The target is a bacterial protein of the histidine phosphatase family, possibly a single domain of it. Its binding site here consisted mostly of loops, with a pocket of arginines and histidines, several acidic side chains and exposed hydrophobic patches.

Target sequence: MADDQPPSAPVVIYLTRHAEKNSGPDPALSERGLLRARNIATMLRRAGIAHIYATPFRRAHQTAEALALRMSLTVESYDPGAQAAFARHLLALGGNALVVGHTDTLPELISLLGGTPGMPFLETDFDRVYQLVVAADGLVTTTLLASLP

Starting antibody Fv: VH: EVQLQESGPSLVKPSQTLSLTCSVTGDSVTLHYWSWIRKFPGNKLEYMGYINFLGKTSYHPSLKSRISITRDTSKNQHYLQLSSVTTEDTATYYCANDIVRYWGEGTLVTVSA VL: DIVLTQSPATLSVTPGDSVSLSCRASQSIDISFHWYQQKSHESPRLLIKYIRMRASGIPSRFSGSGSGTDFTLSINSVETEDFGMYFCQQRDPGNVTFGGGTKLEIK

Predicted complex (target, then binder):
Amino acid sequence: MADDQPPSAPVVIYLTRHAEKNSGPDPALSERGLLRARNIATMLRRAGIAHIYATPFRRAHQTAEALALRMSLTVESYDPGAQAAFARHLLALGGNALVVGHTDTLPELISLLGGTPGMPFLETDFDRVYQLVVAADGLVTTTLLASLP
Amino acid sequence: EVQLQESGPSLVKPSQTLSLTCSVTGDSVTLHYWSWIRKFPGNKLEYMGYINFLGKTSYHPSLKSRISITRDTSKNQHYLQLSSVTTEDTATYYCANDIVRYWGEGTLVTVSA
Amino acid sequence: DIVLTQSPATLSVTPGDSVSLSCRASQSIDISFHWYQQKSHESPRLLIKYIRMRASGIPSRFSGSGSGTDFTLSINSVETEDFGMYFCQQRDPGNVTFGGGTKLEIK
């Protein structure tokens, strides 16, 4: 039956914490954070990213902006309080995505996607880039990569 | 509209197992995190644990040896079991979803000989 | 293992006053910090999620602010329906804790 033929290519979702930030409420990225954001853009430039999501915080949006500019994509906000619905949305997209979240929200989102979050984040962990490969049969493979400083 | 309703005994004897049911309407137990929270005399709230969208559980460390949270997707319910209860387990028990966005009405459980 | 310390324990006010409730965390919190209200004989309800985002149906006189370890719930022009208990909460995966509460009562 035609509806039993899932897409032949897997969907790949990349998830990372926002990069290094200044202090204060809703801070912007620091100079180190802006450099890391540019390095993430370089890292993912050939990953086929078609969708970019960030929580509605300045540091999360700014982490994704370099890749968004390079790929002529918009950074879309997502609600970190509705991650079950967001996970379902990501799995139904049919294209690769970058998602920027936080130390206290990403492990749950990775688990909701069927991935393996591994060790808890330390406050200084800014370089984790999770690659989740979602196969046509629903099997999810998690690989933990690192972004350059 | 999501609605949550706790049910179970209001009196449990020490050393027995406390068993509560949360009945969910307006959403599916397979779509969200489902949590149990209790409020002790004196207004202290304790987050007991959850069962997530994939059926995976996480429990408060002090309760880990005594607690079990499960679900029945065909009945759209989730359950709390707390074994070996003492009078210190007397509290109002609530079920809740996600970031504790919707709470049930709560059910007072007294542990007394 | 994040401890949330709320102050004051009790806040006595006259309707129309503006108040601030404090919650201090033992460790820095990114965004998963929330405020709940519980009126007498009712279940708690979510007021503010993710530090500053009002939950659906919450009046604009409620606002949240803060970062790191210091968080504040502000109520602008307290109404008689606002009296009750207020709890802060943090949610880290596998580590959800509540503050001890602040009672808002009529003077």

H: and L: mark the binder's heavy and light chains, and residues without a prefix belong to the target. Numbering is sequential along each chain. Every structure and binding verdict here came from computation, with nothing measured experimentally. Each step modified the template, meaning the best design up to that point.

## Step 1: CDR-L1 and CDR-L3

The first changes were L:S28L/L:I29G/L:D30T/L:P93I. L:D30 had formed a salt bridge with R59 and hydrogen bonds with H102 and D104, while L:P93 lay against D104 and P107. The other two had little or no contact.

Predicted affinity decreased sharply, and the variant could not be placed reliably. Losing the carboxylate or loosening the loop with glycine may have contributed.

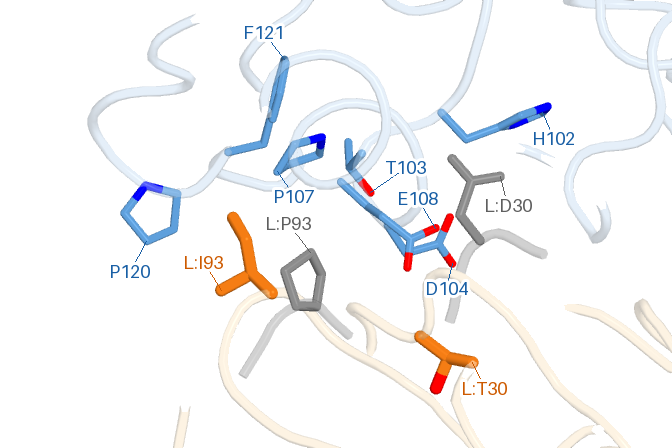
L:D30T/L:P93I are overlaid on the template's pose near H102, D104 and P107, with old side chains gray, new ones orange and target residues blue. These views use one predicted model apiece and draw its polar contacts as dashes; the text counts only contacts that most of the models share.

## Step 2: Two charged light-chain residues

L:D30E/L:R52F lengthened the acid paired with R59 and removed an arginine that bonded to D26 and the P56 backbone.

This design was superior by the score and became the template. L:E30 formed a salt bridge with R17 and hydrogen bonds with H18, H102 and T103, while L:F52 and L:M53 settled against F57. Longer reach into the basic pocket and aromatic packing could both have helped.

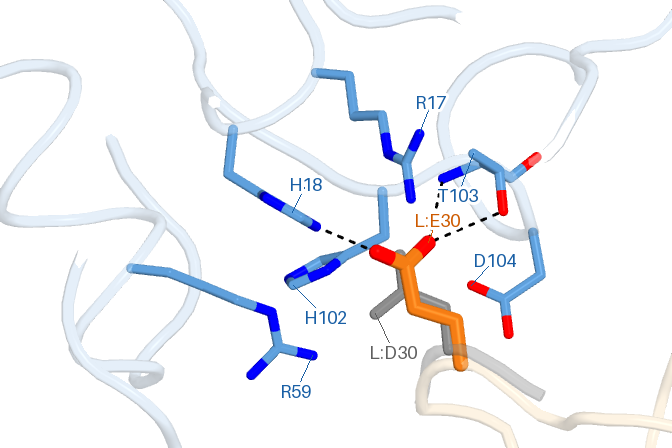
L:D30E is shown with R17, H18, R59, H102 and T103.

## Step 3: Two phenylalanines and a serine

H:F53A/L:S32D/L:F52I replaced the heavy-chain ring on L112, a serine hydrogen-bonded to D104, and the light-chain ring on F57.

Predicted affinity decreased. H:A53 hardly reached the target, L:D32 lost the side-chain bond to D104, and L:M53 left F57, although L:I52 still touched it. Reduced packing and an acid beside D104 were both plausible costs.

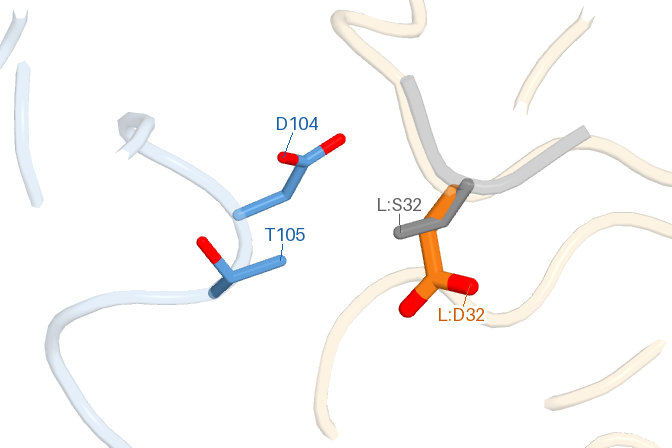
L:S32D appears beside D104 and T105.

## Step 4: A hydroxyl and a branch point

H:Y33F/L:I31L altered a tyrosine hydrogen-bonded to E108 and an isoleucine nestled among F57, P80, H102 and T105.

The pair was inferior by the score. Despite new contacts, including salt bridges elsewhere, H:F33 lost the E108 bond, L:L31 lost P80 and T105, and L:S32 lost a bond to D104. Isoleucine's branching may fit that hollow better.

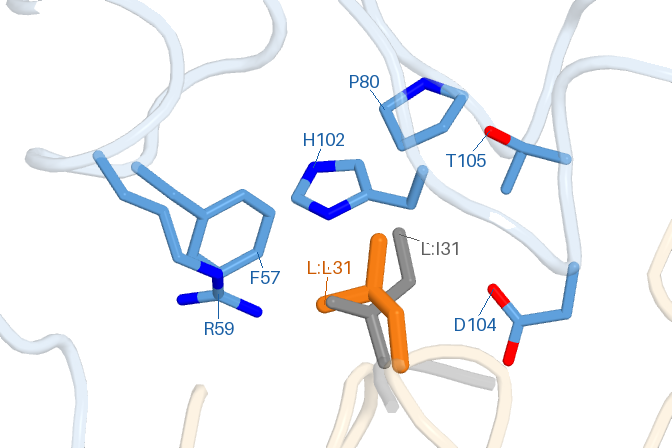
L:I31L is drawn among F57, P80, H102 and T105.

## Step 5: Around D104 and E108

Next came H:Y33N/L:E30Y/L:S32Y/L:P93R. The old residues had, respectively, bonded to E108, occupied the R17 pocket, bonded to D104 and grazed D104.

The result was far inferior by the score, with no dependable binding orientation. Two tyrosines probably crowded the closely fitted CDR-L1, besides removing its pocket-binding charge.

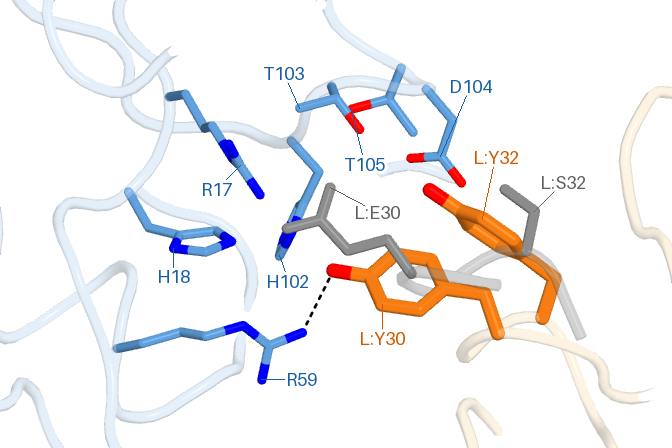
L:E30Y/L:S32Y are shown near R17, H102 and D104.

## Step 6: All three light-chain loops

L:S32G/L:Y50S/L:P93F changed two neighbors of D104 and a tyrosine that covered F57, P80 and G81, hydrogen-bonding to the last two backbones.

A large decrease in predicted affinity followed, and no trustworthy complex emerged. Stripping away both the ring and the serine's hydrogen bond was a possible cause.

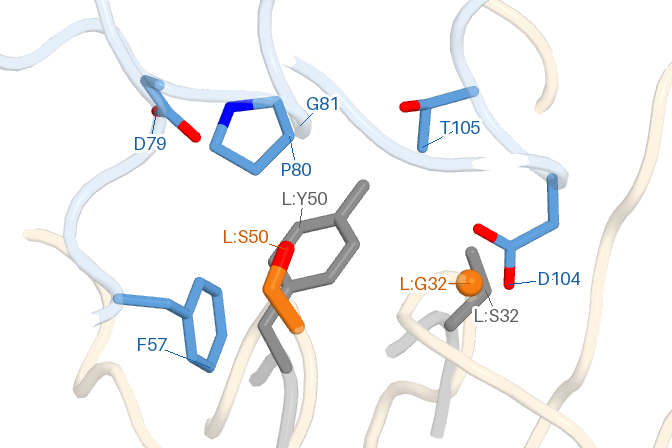
L:Y50S/L:S32G appear with F57, P80, G81 and D104.

## Step 7: Beside R88 and P80

H:L31R/L:Y50H replaced a leucine resting on R88 and the same tyrosine over P80 and G81.

Predicted affinity was essentially unchanged, so the template stayed. H:R31 gained a backbone hydrogen bond with R88 but brought like charges together. L:H50 kept only P80, while L:E30 added bonds to R59 and D104. Gains and losses may have canceled.

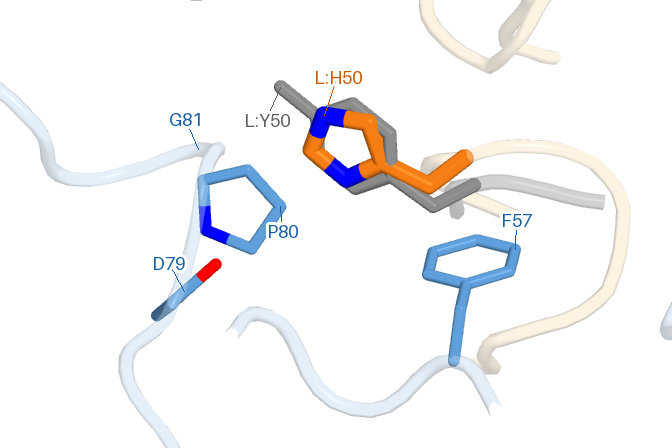
L:Y50H is drawn beside F57, P80 and G81.

## Step 8: CDR-H1 and CDR-H2

H:L31S/H:Y33K/H:F53E changed the residues touching R88, E108 and L112, respectively.

Predicted affinity increased, and all three changes entered the template. H:K33 formed a salt bridge with E108, the likeliest benefit, though it was not tested alone. H:S31 made only glancing contact, and H:E53 lay against A84 and L112 despite the nearby negative charge of E108.

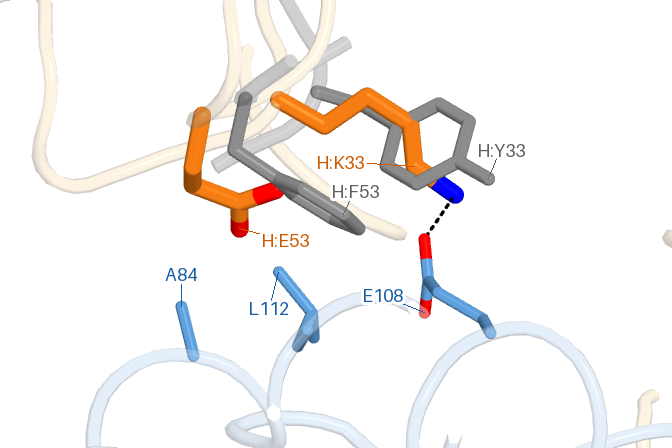
H:F53E/H:Y33K are shown with A84, E108 and L112.

## Step 9: Neighbors in CDR-H2

H:N52D/H:E53Y altered an asparagine with no lasting contact and the glutamate on A84 and L112.

By the score, this variant was inferior. H:Y53 touched only L112, H:D52 found no partner, and L:M53 lost F57. H:D98 also came close to E108, which may have added repulsion.

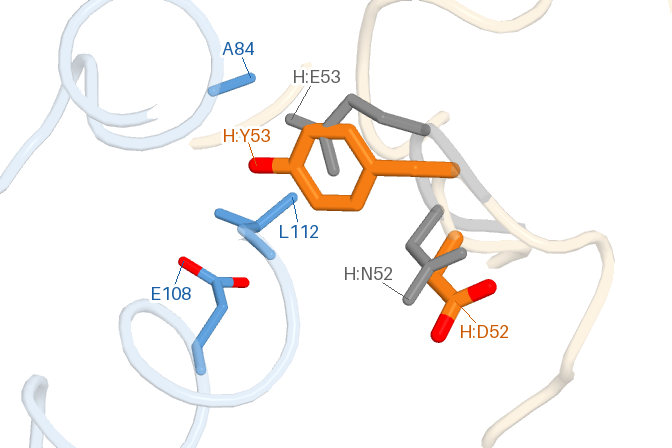
H:E53Y/H:N52D appear with A84, E108 and L112.

## Step 10: Beside D104 and P80

L:S32N/L:Y50W enlarged the serine bonded to D104 and the ring spanning F57, P80 and G81.

Predicted affinity decreased. L:N32 bonded to the D104 backbone, and L:W50 reached T105 but gave up F57 and the tyrosine's hydrogen bonds. L:I31 lost P80, suggesting that the added bulk disturbed its fit.

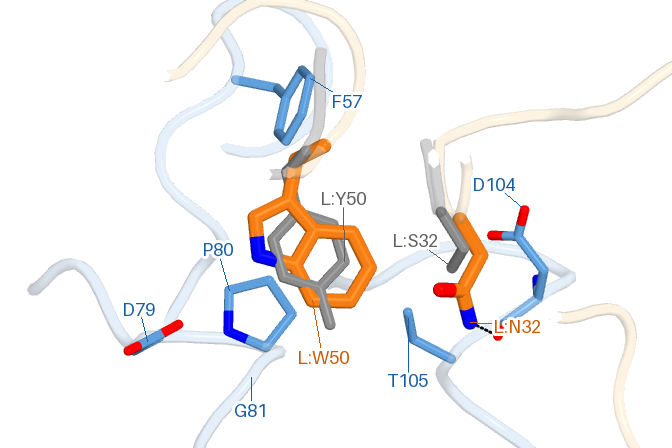
L:Y50W/L:S32N are drawn near P80, G81, D104 and T105.

## Step 11: Two glutamates

H:E53W/L:E30N removed one acid on A84 and L112 and another bonded to R17, H18 and T103.

This design proved far inferior by the score. H:W53 lay against E108 and L112, while L:N30 kept a bond to T103 but lost R17 and H18. A short, neutral amide was probably a poor substitute for a carboxylate in that pocket.

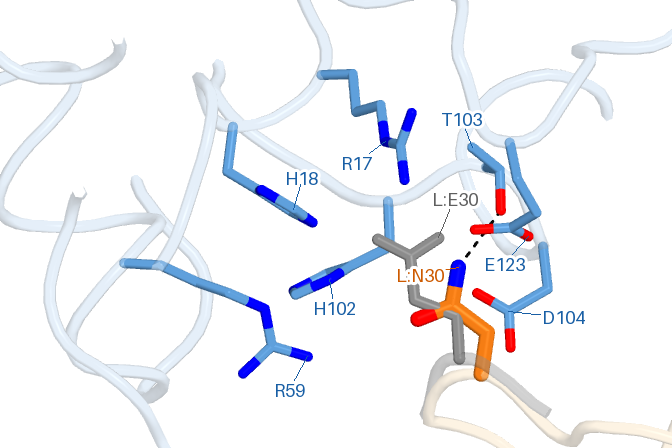
L:E30N is shown with R17, H18, T103 and D104.

## Step 12: Four loops

In H:L54N/H:D98T/L:S28T/L:Y50R, the leucine had touched L112 and the tyrosine F57, P80 and G81. H:D98 had no stable partner, and L:S28 only brushed E123.

Predicted affinity decreased greatly. L:T28 gained contact with E123, but H:N54 and H:E53 both left L112, and L:R50 lost G81 and the backbone bonds. Poorer coverage of two nonpolar patches was the likely problem.

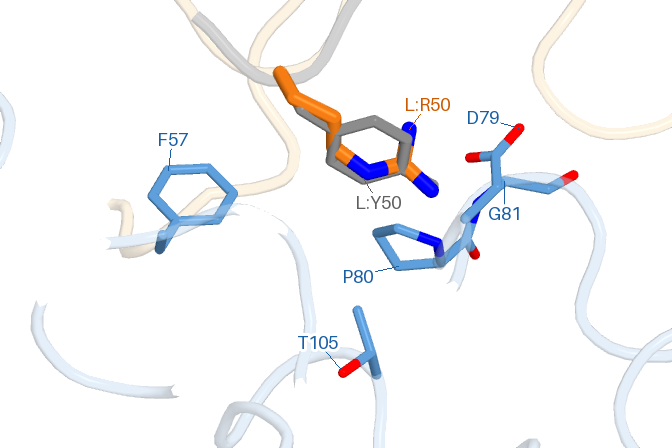
L:Y50R appears beside F57, D79, P80 and G81.

## Step 13: CDR-H2 and CDR-H3

H:L54F/H:D98T exchanged the leucine on L112 for a ring and again replaced the unpartnered aspartate.

The variant was inferior by the score. H:F54 kept L112 and H:T98 made no lasting contact, while H:E53 lost L112 and L:M53 lost F57. The contacts did not reveal which change was responsible.

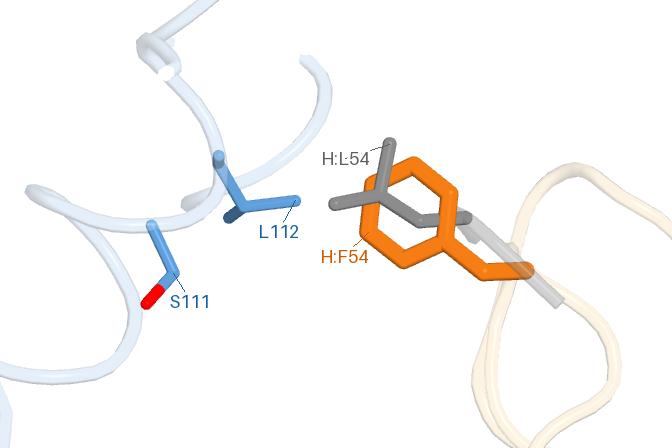
H:L54F is drawn with S111 and L112.

## Step 14: The D79 loop and the rim

H:S31N/L:S28L/L:K49Y/L:Y50L changed two serines with marginal contacts, the framework lysine paired with D79, and the tyrosine over P80 and G81.

Predicted affinity decreased steeply. H:N31 touched R88, but L:Y49 offered D79 a hydrogen bond in place of the salt bridge, and L:L50 retained only P80. Losing the charge pair and the ring together probably weakened the modeled grip on this loop.

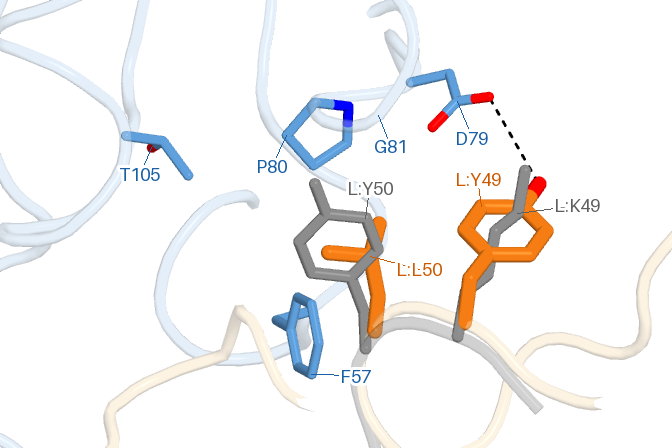
L:Y50L/L:K49Y are shown near D79, P80 and G81.

## Step 15: Side-chain sizes

H:L54T/L:I31V/L:S32G/L:F52W altered, in order, the contacts with L112, the hollow around P80 and T105, D104, and F57.

The combination was markedly inferior by the score. L:W52 added D26, but H:T54 left L112, L:V31 lost P80 and T105, and L:G32 kept only its backbone bond. The three smaller residues apparently left the interface underfilled.

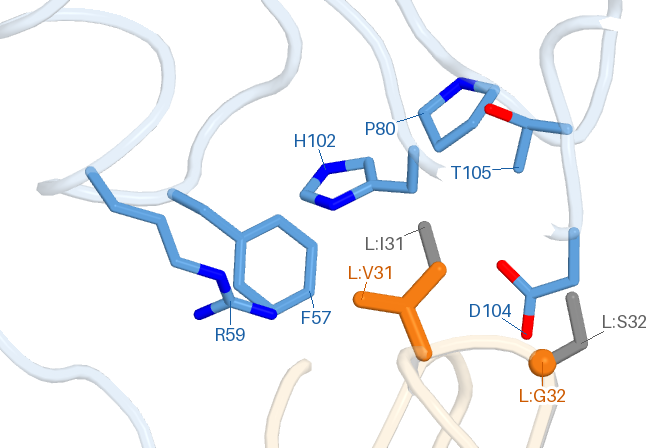
L:I31V/L:S32G appear among F57, P80, H102, D104 and T105.

## Step 16: Three rings and an acid

In H:H32D/H:E53Y/H:L54F/L:Y50F, the histidine had no regular contact, both CDR-H2 residues touched L112, and the tyrosine bonded to the P80 and G81 backbones.

The design was superior by the score and became the template. H:Y53 covered A84, E108 and L112, with H:F54 on S111 and L112. L:F50 stayed on P80 and G81 without hydrogen bonds, H:D32 had no partner, and L:S67 bonded to the G24 backbone. Broader packing and one less acid beside E108 may have helped. However, H:E53Y and H:L54F had each appeared in an inferior variant, so any benefit seemed to depend on the accompanying changes.

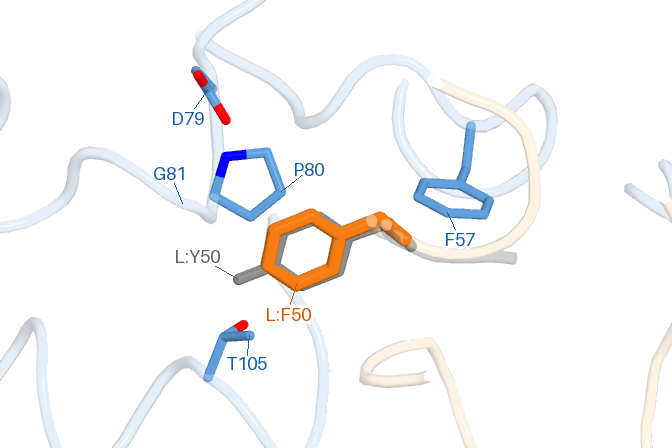
L:Y50F is drawn beside F57, P80 and G81.

## Step 17: CDR-H3 and CDR-L2

H:R101K/L:F50Y/L:A55E restored the hydroxyl to the ring on P80 and G81 and changed two residues without persistent contacts.

Predicted affinity decreased. L:Y50 regained F57 and a bond to the P80 backbone, while the other two remained unengaged. The contacts did not explain this result.

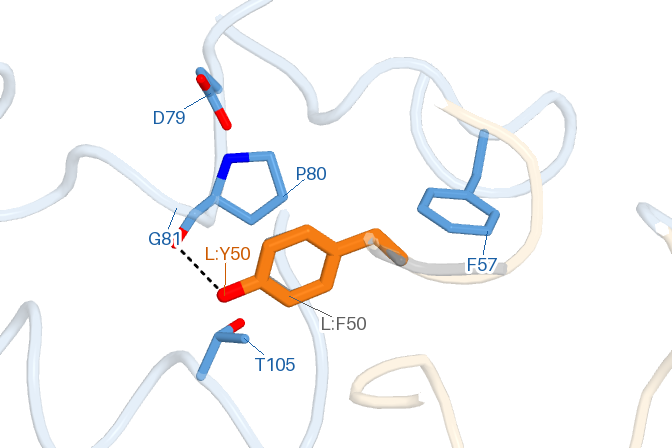
L:F50Y is shown with F57, P80 and G81.

## What the target wants

The best design carried the changes from steps 2, 8 and 16, amounting to H:L31S/H:H32D/H:Y33K/H:F53Y/H:L54F and L:D30E/L:Y50F/L:R52F. It was far superior to the start by the score, and its interface was predicted with confidence.

Final Fv: VH: EVQLQESGPSLVKPSQTLSLTCSVTGDSVTSDKWSWIRKFPGNKLEYMGYINYFGKTSYHPSLKSRISITRDTSKNQHYLQLSSVTTEDTATYYCANDIVRYWGEGTLVTVSA VL: DIVLTQSPATLSVTPGDSVSLSCRASQSIEISFHWYQQKSHESPRLLIKFIFMRASGIPSRFSGSGSGTDFTLSINSVETEDFGMYFCQQRDPGNVTFGGGTKLEIK

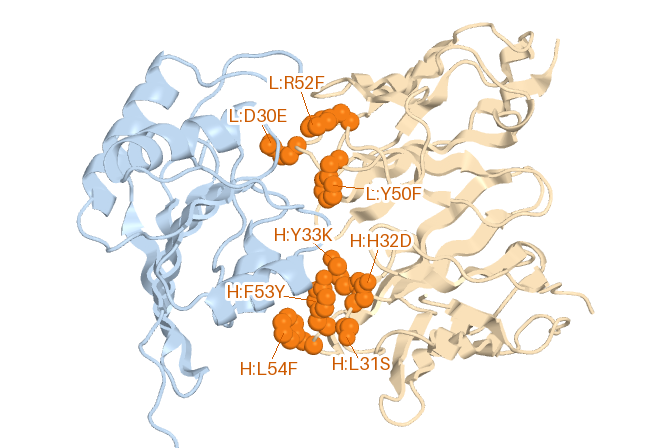
The final complex is shown with the target pale blue, the binder pale orange and side chains that differ from the start as orange spheres.

Because changes always came in groups, preferences at single positions are inferences. In CDR-L1, the predictions favored a long acid at L:E30 for R17, isoleucine at L:I31 among F57, P80, H102 and T105, and a small hydrogen-bond donor at L:S32 for D104. Nearby, they favored a positive L:K49 for D79, a six-membered ring at L:F50 over P80 and G81, and nonpolar packing by L:F52 and L:M53 around P56, F57 and P80. On the heavy chain, they favored a positive H:K33 facing E108, with the aromatic pair H:Y53 and H:F54 covering L112.

The predictions argued against neutralizing L:E30 or L:K49, reshaping L:I31 or L:S32, and putting small polar residues in place of H:F54. Serine, leucine, arginine and tryptophan at light-chain position 50 likewise appeared only in designs that were inferior by the score.